# Mutations in a minibinder against Artemisia vulgaris profilin-1

The target is profilin-1 from Artemisia vulgaris.

Target sequence: SWQTYVDDHLMCDIEGTGQHLTSAAIFGTDGTVWAKSASFPEFKPNEIDAIIKEFNEAGQLAPTGLFLGGAKYMVIQGEAGAVIRGKKGAGGICIKKTGQAMVFGIYDEPVAPGQCNMVVERLGDYLLDQGM

Starting binder sequence: QKAARRKLLKKLKKMRKQVKKELKAAKKKSRKARREFMKKAKKSGQDAQVPEALPEYMHPYIKAYFRLIRKLQKVDRLIKKVKKAQ

Predicted complex (target, then binder):
């Protein structure tokens, strides 16, 4: 199930550090929830729609911020059409788009941005390799 | 020493090439297993809005893939470090 992907490959121990993402989810590119961690924020449909729009045309969220569950993230350097990254204090968010999915990872200290990016993006890259 | 550093860099690039080869093989095995799964999962009419996830027997392929990705990242970091020391 997709829940197993969230549990085993996103909420996993990060490189033997004992650290974990705060929350994670997998959405379809149409905004449908495939699976999410119990800790994943209570998001609004318009927040997801804005993220989808950003993947379709980069630069939409930078002036206004990325919102998820009412939390605001400052958009930082991503990869147009492929990766959105955001910062909120010492924590942040990484969203990786594939052909059919968007993989979300949310972190707080002591998890570093690069650790979150690695966990999220390696699963997304794997899904892309599988044609998803 | 420049000669020692050059020798180490050559070793690391050889390791990177081997890891990339193993990764390619792991990807190929995963794609084959997925194709066989998709042939069995020809039943339509289940949850059409959410694509069917790969079955749990694919998890060893996923773990092997991630192990190789981490190894590649480590080798790449070492190569970068050796080059920067110039």
């Amino acid at each position: 199930s997709w829940q197993t992907y969230v549990d085993d490959h996103l909420m996993c121990d990060i490189e033997g550090t004992g650290q974990h993402l705060t929350s994670a989810a997998i959405f379809g590119t149409d905004g449908t929830v495939w699976a999410k961690s119990a800790s994943f924020p209570e998001f609004k449909p318009n927040e997801i729609d804005a993220i989808i729009k950003e993947f379709n045309e980069a630069g939409q969220l930078a002036p206004t911020g990325l919102f998820l569950g009412g939390a605001k993230y400052m958009v930082i350097q991503g990869e147009a059409g492929a990766v959105i990254r955001g910062k909120k204090g010492a924590g942040g968010i990484c969203i990786k788009k594939t052909g059919q999915a968007m993989v979300f990872g949310i972190y707080d200290e002591p998890v570093a941005p690069g650790q979150c990016n690695m966990v999220v993006e390696r699963l997304g890259d794997y899904l892309l390799d599988q044609g998803m | 020493q420049k000669a020692a550093r050059r020798k180490l860099l050559k070793k690391l690039k050889k390791m990177r090439k081997q890891v990339k080869k193993e990764l390619k093989a792991a990807k190929k095995k995963s794609r084959k297993a997925r194709r066989e799964f998709m042939k069995k999962a020809k039943k339509s009419g289940q949850d059409a809005q959410v694509p069917e996830a790969l079955p749990e027997y694919m998890h060893p392929y996923i773990k092997a893939y991630f192990r190789l990705i981490r190894k590649l990242q480590k080798v790449d970091r070492l190569i970068k470090k050796v080059k920067k020391a110039q």

All structures and binding changes described here are computed predictions for each variant, not measurements.

## K27D+Q73Y

K27D+Q73Y is predicted to bind more weakly than the starting design, which remains the running best. Originally, binder K27 lies against target D129, and binder Q73 grazes target M118. The variant has no reliable binding pose. An aspartate beside target D129 could cause charge repulsion, but the tyrosine may also contribute.

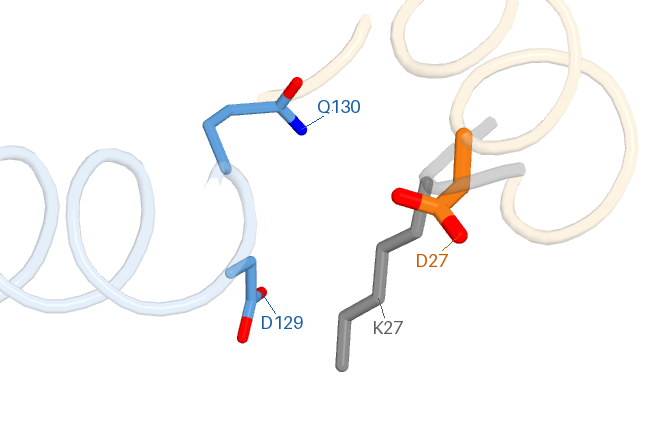
K27D near target D129 and Q130, with the old side chain in gray, the new one in orange and target residues in blue. Each close-up shows one of several predicted models, with close polar atoms joined by dashes; some don't hold up in repeat predictions, and the text doesn't count them.

## R70Q

R70Q is predicted to be harmless but brings no gain, so it is not kept. Binder R70 touches target E15 while sitting near the positive target R122. Glutamine retains the E15 contact, and its neutrality may remove repulsion and attraction in similar measure.

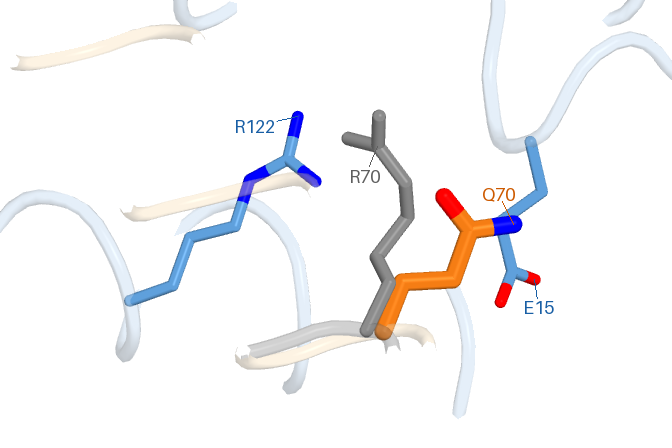
R70Q with target E15 and R122.

## R31M+A53L

R31M+A53L is computed to be strongly unfavorable and is discarded. In the running best, binder R31 forms a salt bridge with target D129, and binder A53 nestles against target S1, W2 and Y5. The variant cannot be placed with confidence. Loss of the charge pair and crowding by leucine are both plausible causes.

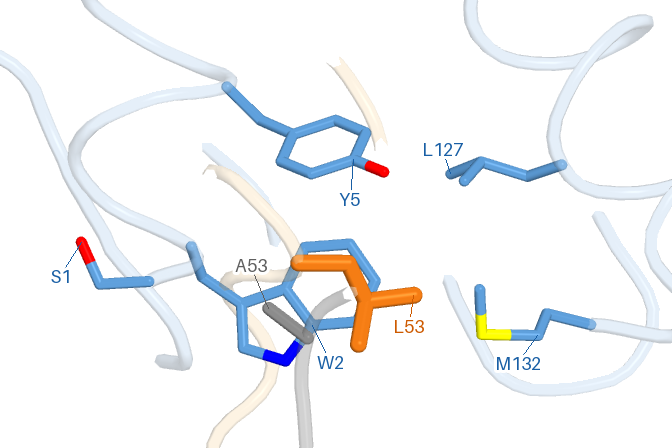
A53L, laid onto the earlier design's pose, with target S1, W2, Y5, L127 and M132.

## R34T

R34T is predicted to bind much more weakly and is dropped. Binder R34, on the first helix, hydrogen-bonds to the backbone of target Q130 and rests against Q130 and M132. No dependable pose emerges with threonine, which is probably too short to reach that backbone.

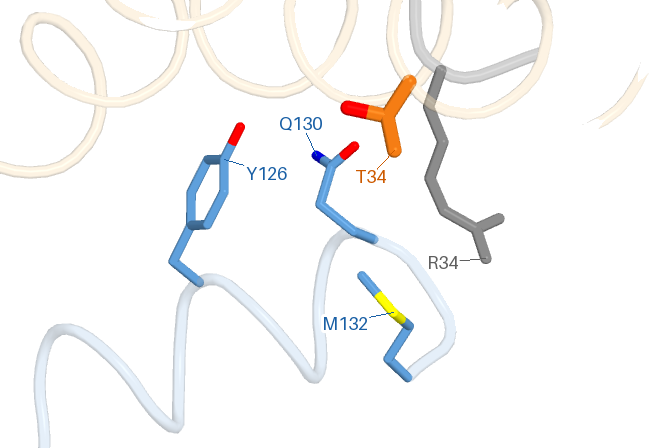
R34T, superimposed on the earlier design's pose, with target Y126, Q130 and M132.

## R31F+H59M

R31F+H59M is expected to hurt, and the running best stands. Phenylalanine cannot reproduce the salt bridge from binder R31 to target D129, while methionine replaces a histidine that touches target T4. The new pose is uncertain. Both variants lacking R31 fare poorly, suggesting that it matters, though neither isolates it.

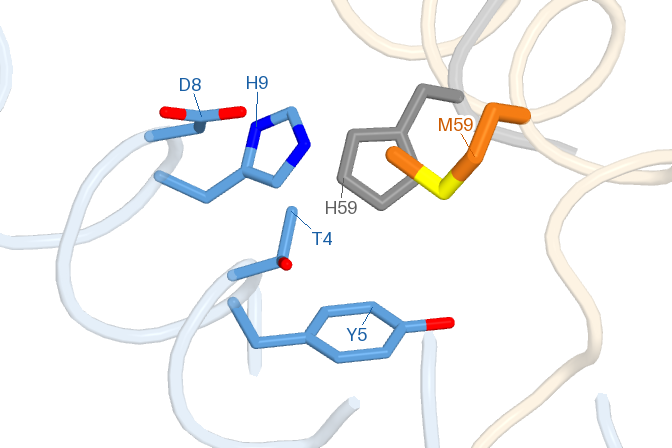
H59M with target T4, Y5, D8 and H9.

## E52F

E52F leaves predicted binding about the same and is not retained. Binder E52 only brushes target W2, and phenylalanine finds no lasting partner. Elsewhere, contacts with target T32 and W34 disappear, while binder P55 meets target S1 and W2 and the binder R31 backbone bonds to target Q130. These shifts may offset one another.

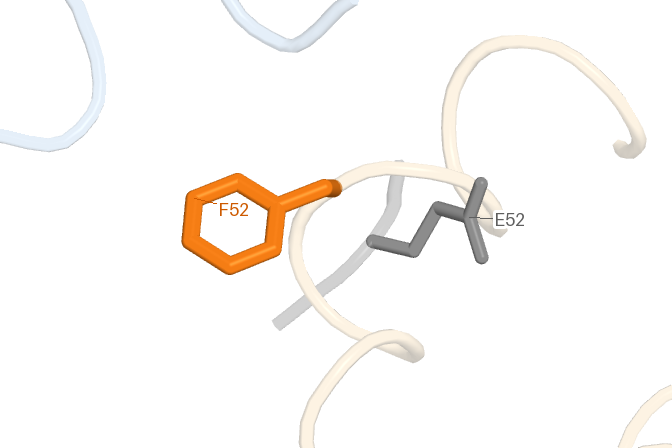
E52F, with no target residue close enough to be drawn.

## F66Y

F66Y is predicted to be very harmful and is rejected. Binder F66, on the second helix, sits among target H9, R122 and L123. Tyrosine adds only a hydroxyl, yet the variant has no trustworthy pose. The site may lack either room or a hydrogen-bond partner for that polar group.

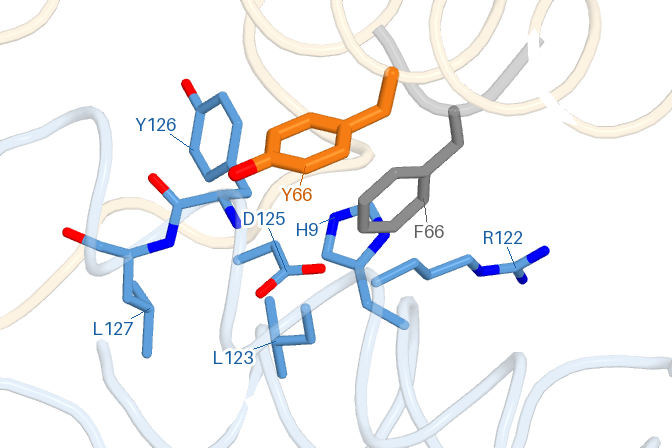
F66Y, laid onto the earlier design's pose, with target H9, R122, L123 and Y126 among the residues drawn.

## I62A

I62A is predicted to bind more tightly and becomes the running best. Binder I62 contacts target Y5, H9 and Y126, whereas alanine keeps just the tyrosines. Binder P55 gains contact with target W2 and a backbone hydrogen bond to target Y5, and binder Q73 bonds to target R122. Contacts with target T32 and W34 are lost. The smaller side chain probably lets the second helix settle more closely against the aromatic surface.

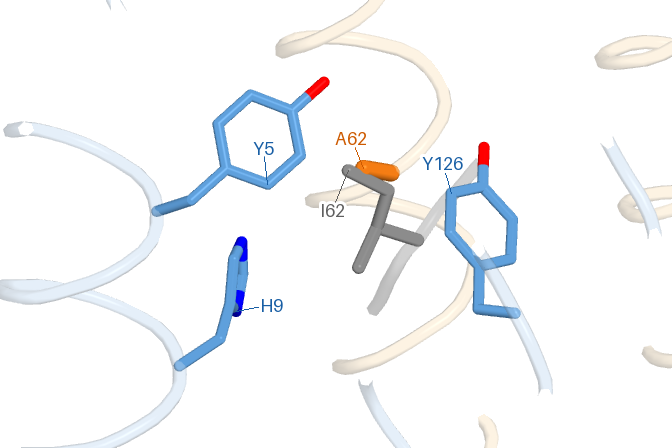
I62A with target Y5, H9 and Y126.

## S30N

S30N is computed to be favorable and is carried forward. Like serine, binder N30 lies against target Y126 and hydrogen-bonds to it. The longer amide may offer better geometry, but the unchanged contacts do not explain the gain.

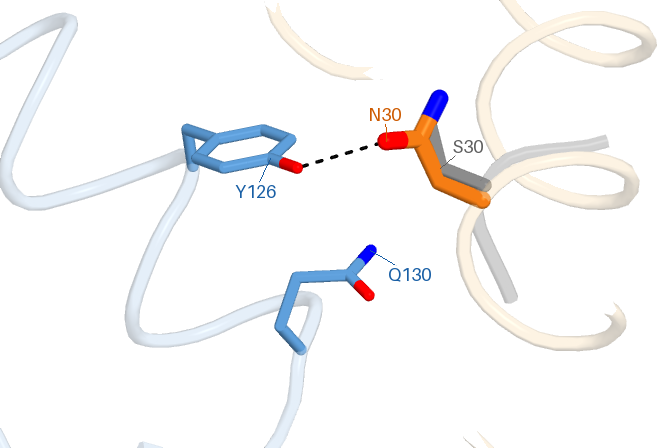
S30N with target Y126 and Q130.

## N30A+R34T

Weaker binding is predicted for N30A+R34T, so neither mutation is kept. Binder A30 still touches target Y126 but loses the hydrogen bond. Binder T34 bonds to target Q130, although the arginine's bond to that residue's backbone is gone. A bond from binder H59 to target H9 also disappears, as do contacts with target M118 and E15. Shortening either side chain could account for the decline.

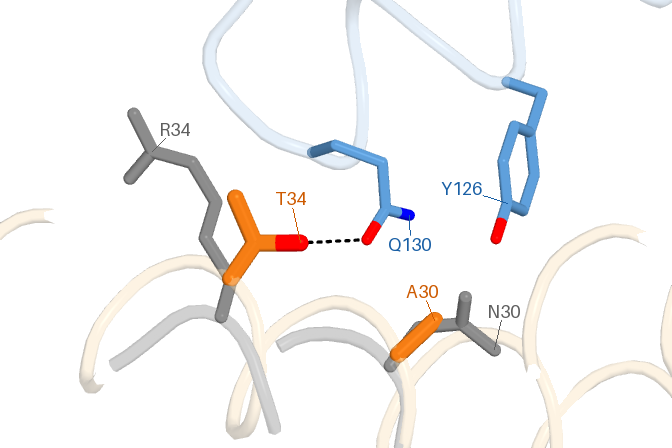
N30A+R34T with target Y126 and Q130.

## N30E+F66L

N30E+F66L is expected to hurt severely and is set aside. In the running best, binder N30 bonds to target Y126, and binder F66 contacts target H9, R122, L123 and Y126. The variant's placement is unresolved. Glutamate may be unwelcome near the target helix bearing D129, and leucine may underfill the phenylalanine site, but their effects cannot be separated.

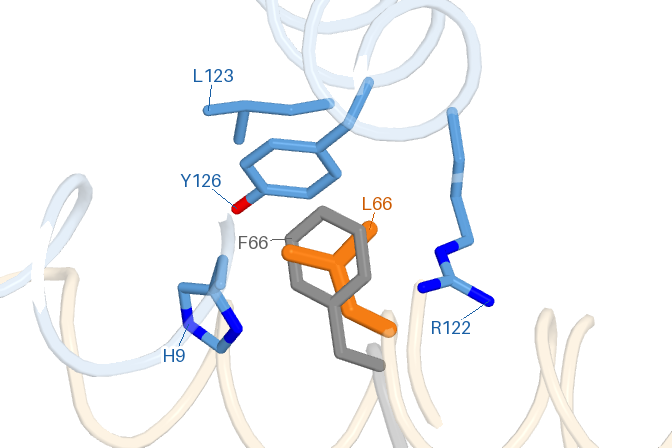
F66L with target H9, R122, L123 and Y126.

## P55M+Q73A

P55M+Q73A is predicted to be helpful, and both mutations enter the running best. Binder P55 touches target S1, W2 and Y5. Methionine gives up S1, keeps the backbone bond to Y5 and extends to target Y126, L127 and M132. At binder position 73, alanine trades the target M118 contact and R122 hydrogen bond for contact with target E15.

Binder P51, R70 and K74 gain contacts with target M132, C12 and E15, respectively, while binder R34 and H59 lose hydrogen bonds. A flexible nonpolar side chain filling a hydrophobic patch is a plausible source of the gain, although neither mutation is tested alone.

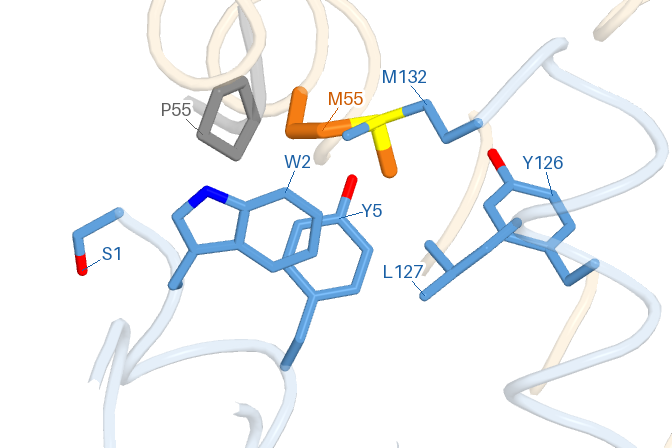
P55M with target S1, W2, Y5, Y126, L127 and M132.

## R70A

R70A is computed to be unfavorable, so arginine stays. Binder R70 now rests on target C12, whereas alanine makes no consistent contact. Binder K74 and R77 also lose packing along the target E15–T17 loop, despite new hydrogen bonds from binder H59 and R77. Given the earlier tolerance of glutamine, length may matter more than charge at position 70.

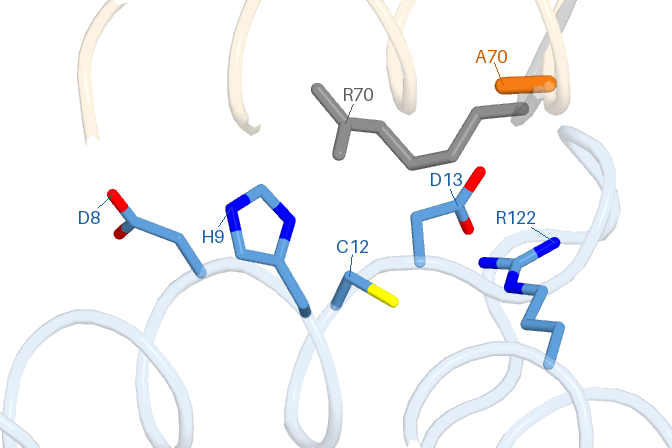
R70A with target D8, H9, C12, D13 and R122.

## M58L+H59I

M58L+H59I is expected to help and becomes the running best. Binder M58 only skims target Y5, Y126 and Q130, while leucine sits against Q130. Binder I59 keeps the histidine's contact with target T4 and adds Y5. On the first helix, binder N30 gains a hydrogen bond to target Q130, and binder R34 recovers its bond to the Q130 backbone. The aliphatic pair may fit this surface more snugly, though the share of each is unknown.

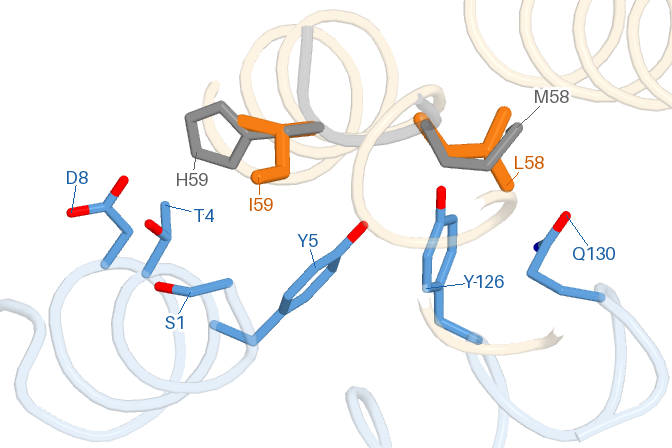
M58L+H59I with target T4, Y5, Y126 and Q130 among the residues drawn.

## F66L+R77Y

F66L+R77Y is predicted to bind more weakly and is not adopted. Binder L66 retains target H9 and Y126 but no longer reaches R122 or L123. Binder R77 contacts target E15 and T17 and forms a salt bridge with E15, whereas tyrosine has no stable partner here. Binder R70 also comes up against the like-charged target R122. Reduced packing and poorer charge pairing may both contribute.

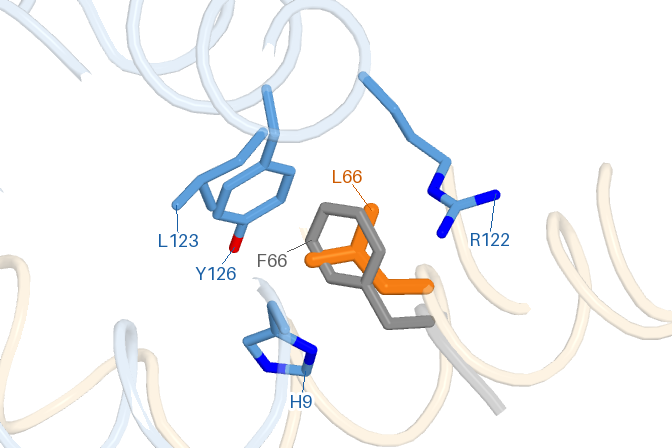
F66L beside target H9, R122, L123 and Y126.

## E52D

E52D is computed to be neutral, leaving the running best unchanged. Binder D52 forms a hydrogen bond to target W2, which glutamate scarcely reaches. Together with E52F, this suggests that position 52 contributes little, even when it gains a bond.

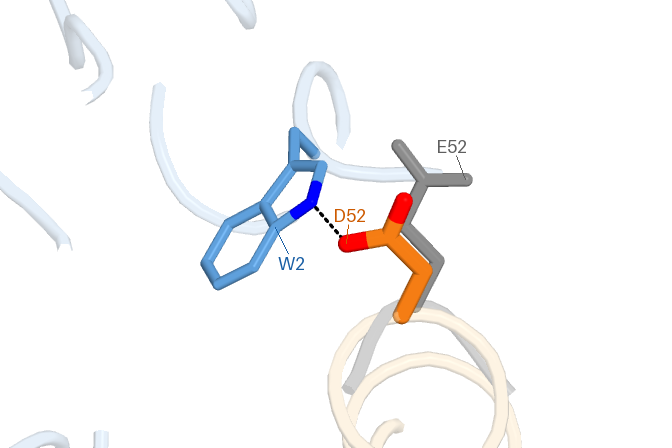
E52D with target W2.

## P51G+R77Y

P51G+R77Y is predicted to bind about as tightly as the running best and is not kept. Glycine loosens the contact of binder P51 with target M132. Binder Y77 lies against target E15 and T17 without the arginine's salt bridge. That bridge therefore seems dispensable, which points toward F66L as the liability in F66L+R77Y without proving it.

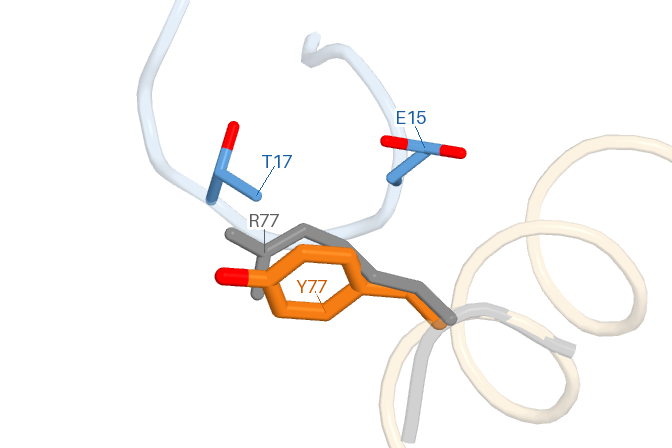
R77Y with target E15 and T17.

## The final design

The best design overall carries S30N+P55M+M58L+H59I+I62A+Q73A. It is predicted to bind much more tightly than the starting design, with a confidently modelled interface.

Final sequence: QKAARRKLLKKLKKMRKQVKKELKAAKKKNRKARREFMKKAKKSGQDAQVPEALMEYLIPYAKAYFRLIRKLAKVDRLIKKVKKAQ

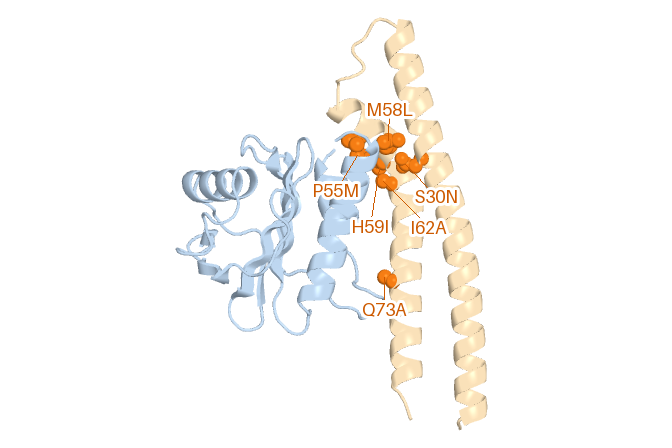
The final complex, with the target in pale blue, the binder in pale orange and side chains that differ from the start as orange spheres.

## What the predictions favor

The predictions favor a binder helix with a closely fitted nonpolar face against the target's terminal helices. Binder F66 sits among target H9, R122, L123 and Y126, and a small alanine at binder position 62 faces target Y5 and Y126. A long hydrophobic M55 spans target W2, Y5, Y126, Q130 and M132, alongside the binder's aliphatic L58 and I59. Support for these last three, and for A73, comes only from paired mutations.

On the binder's first helix, the favored side chains are polar: N30 and R34 hydrogen-bond to the target Y126–Q130 region, and K27 pairs with target D129. Keeping binder R31 also appears prudent. Near the target C12–T17 loop, a long side chain is preferred at binder position 70, while position 77 seems more permissive, as does the peripheral position 52.

The clearest binder mutations to avoid are F66Y, R34T and R70A, each predicted to be harmful alone. Paired variants also caution against acids at positions 27 and 30, hydrophobic replacements for R31, and leucine at 53 or 66.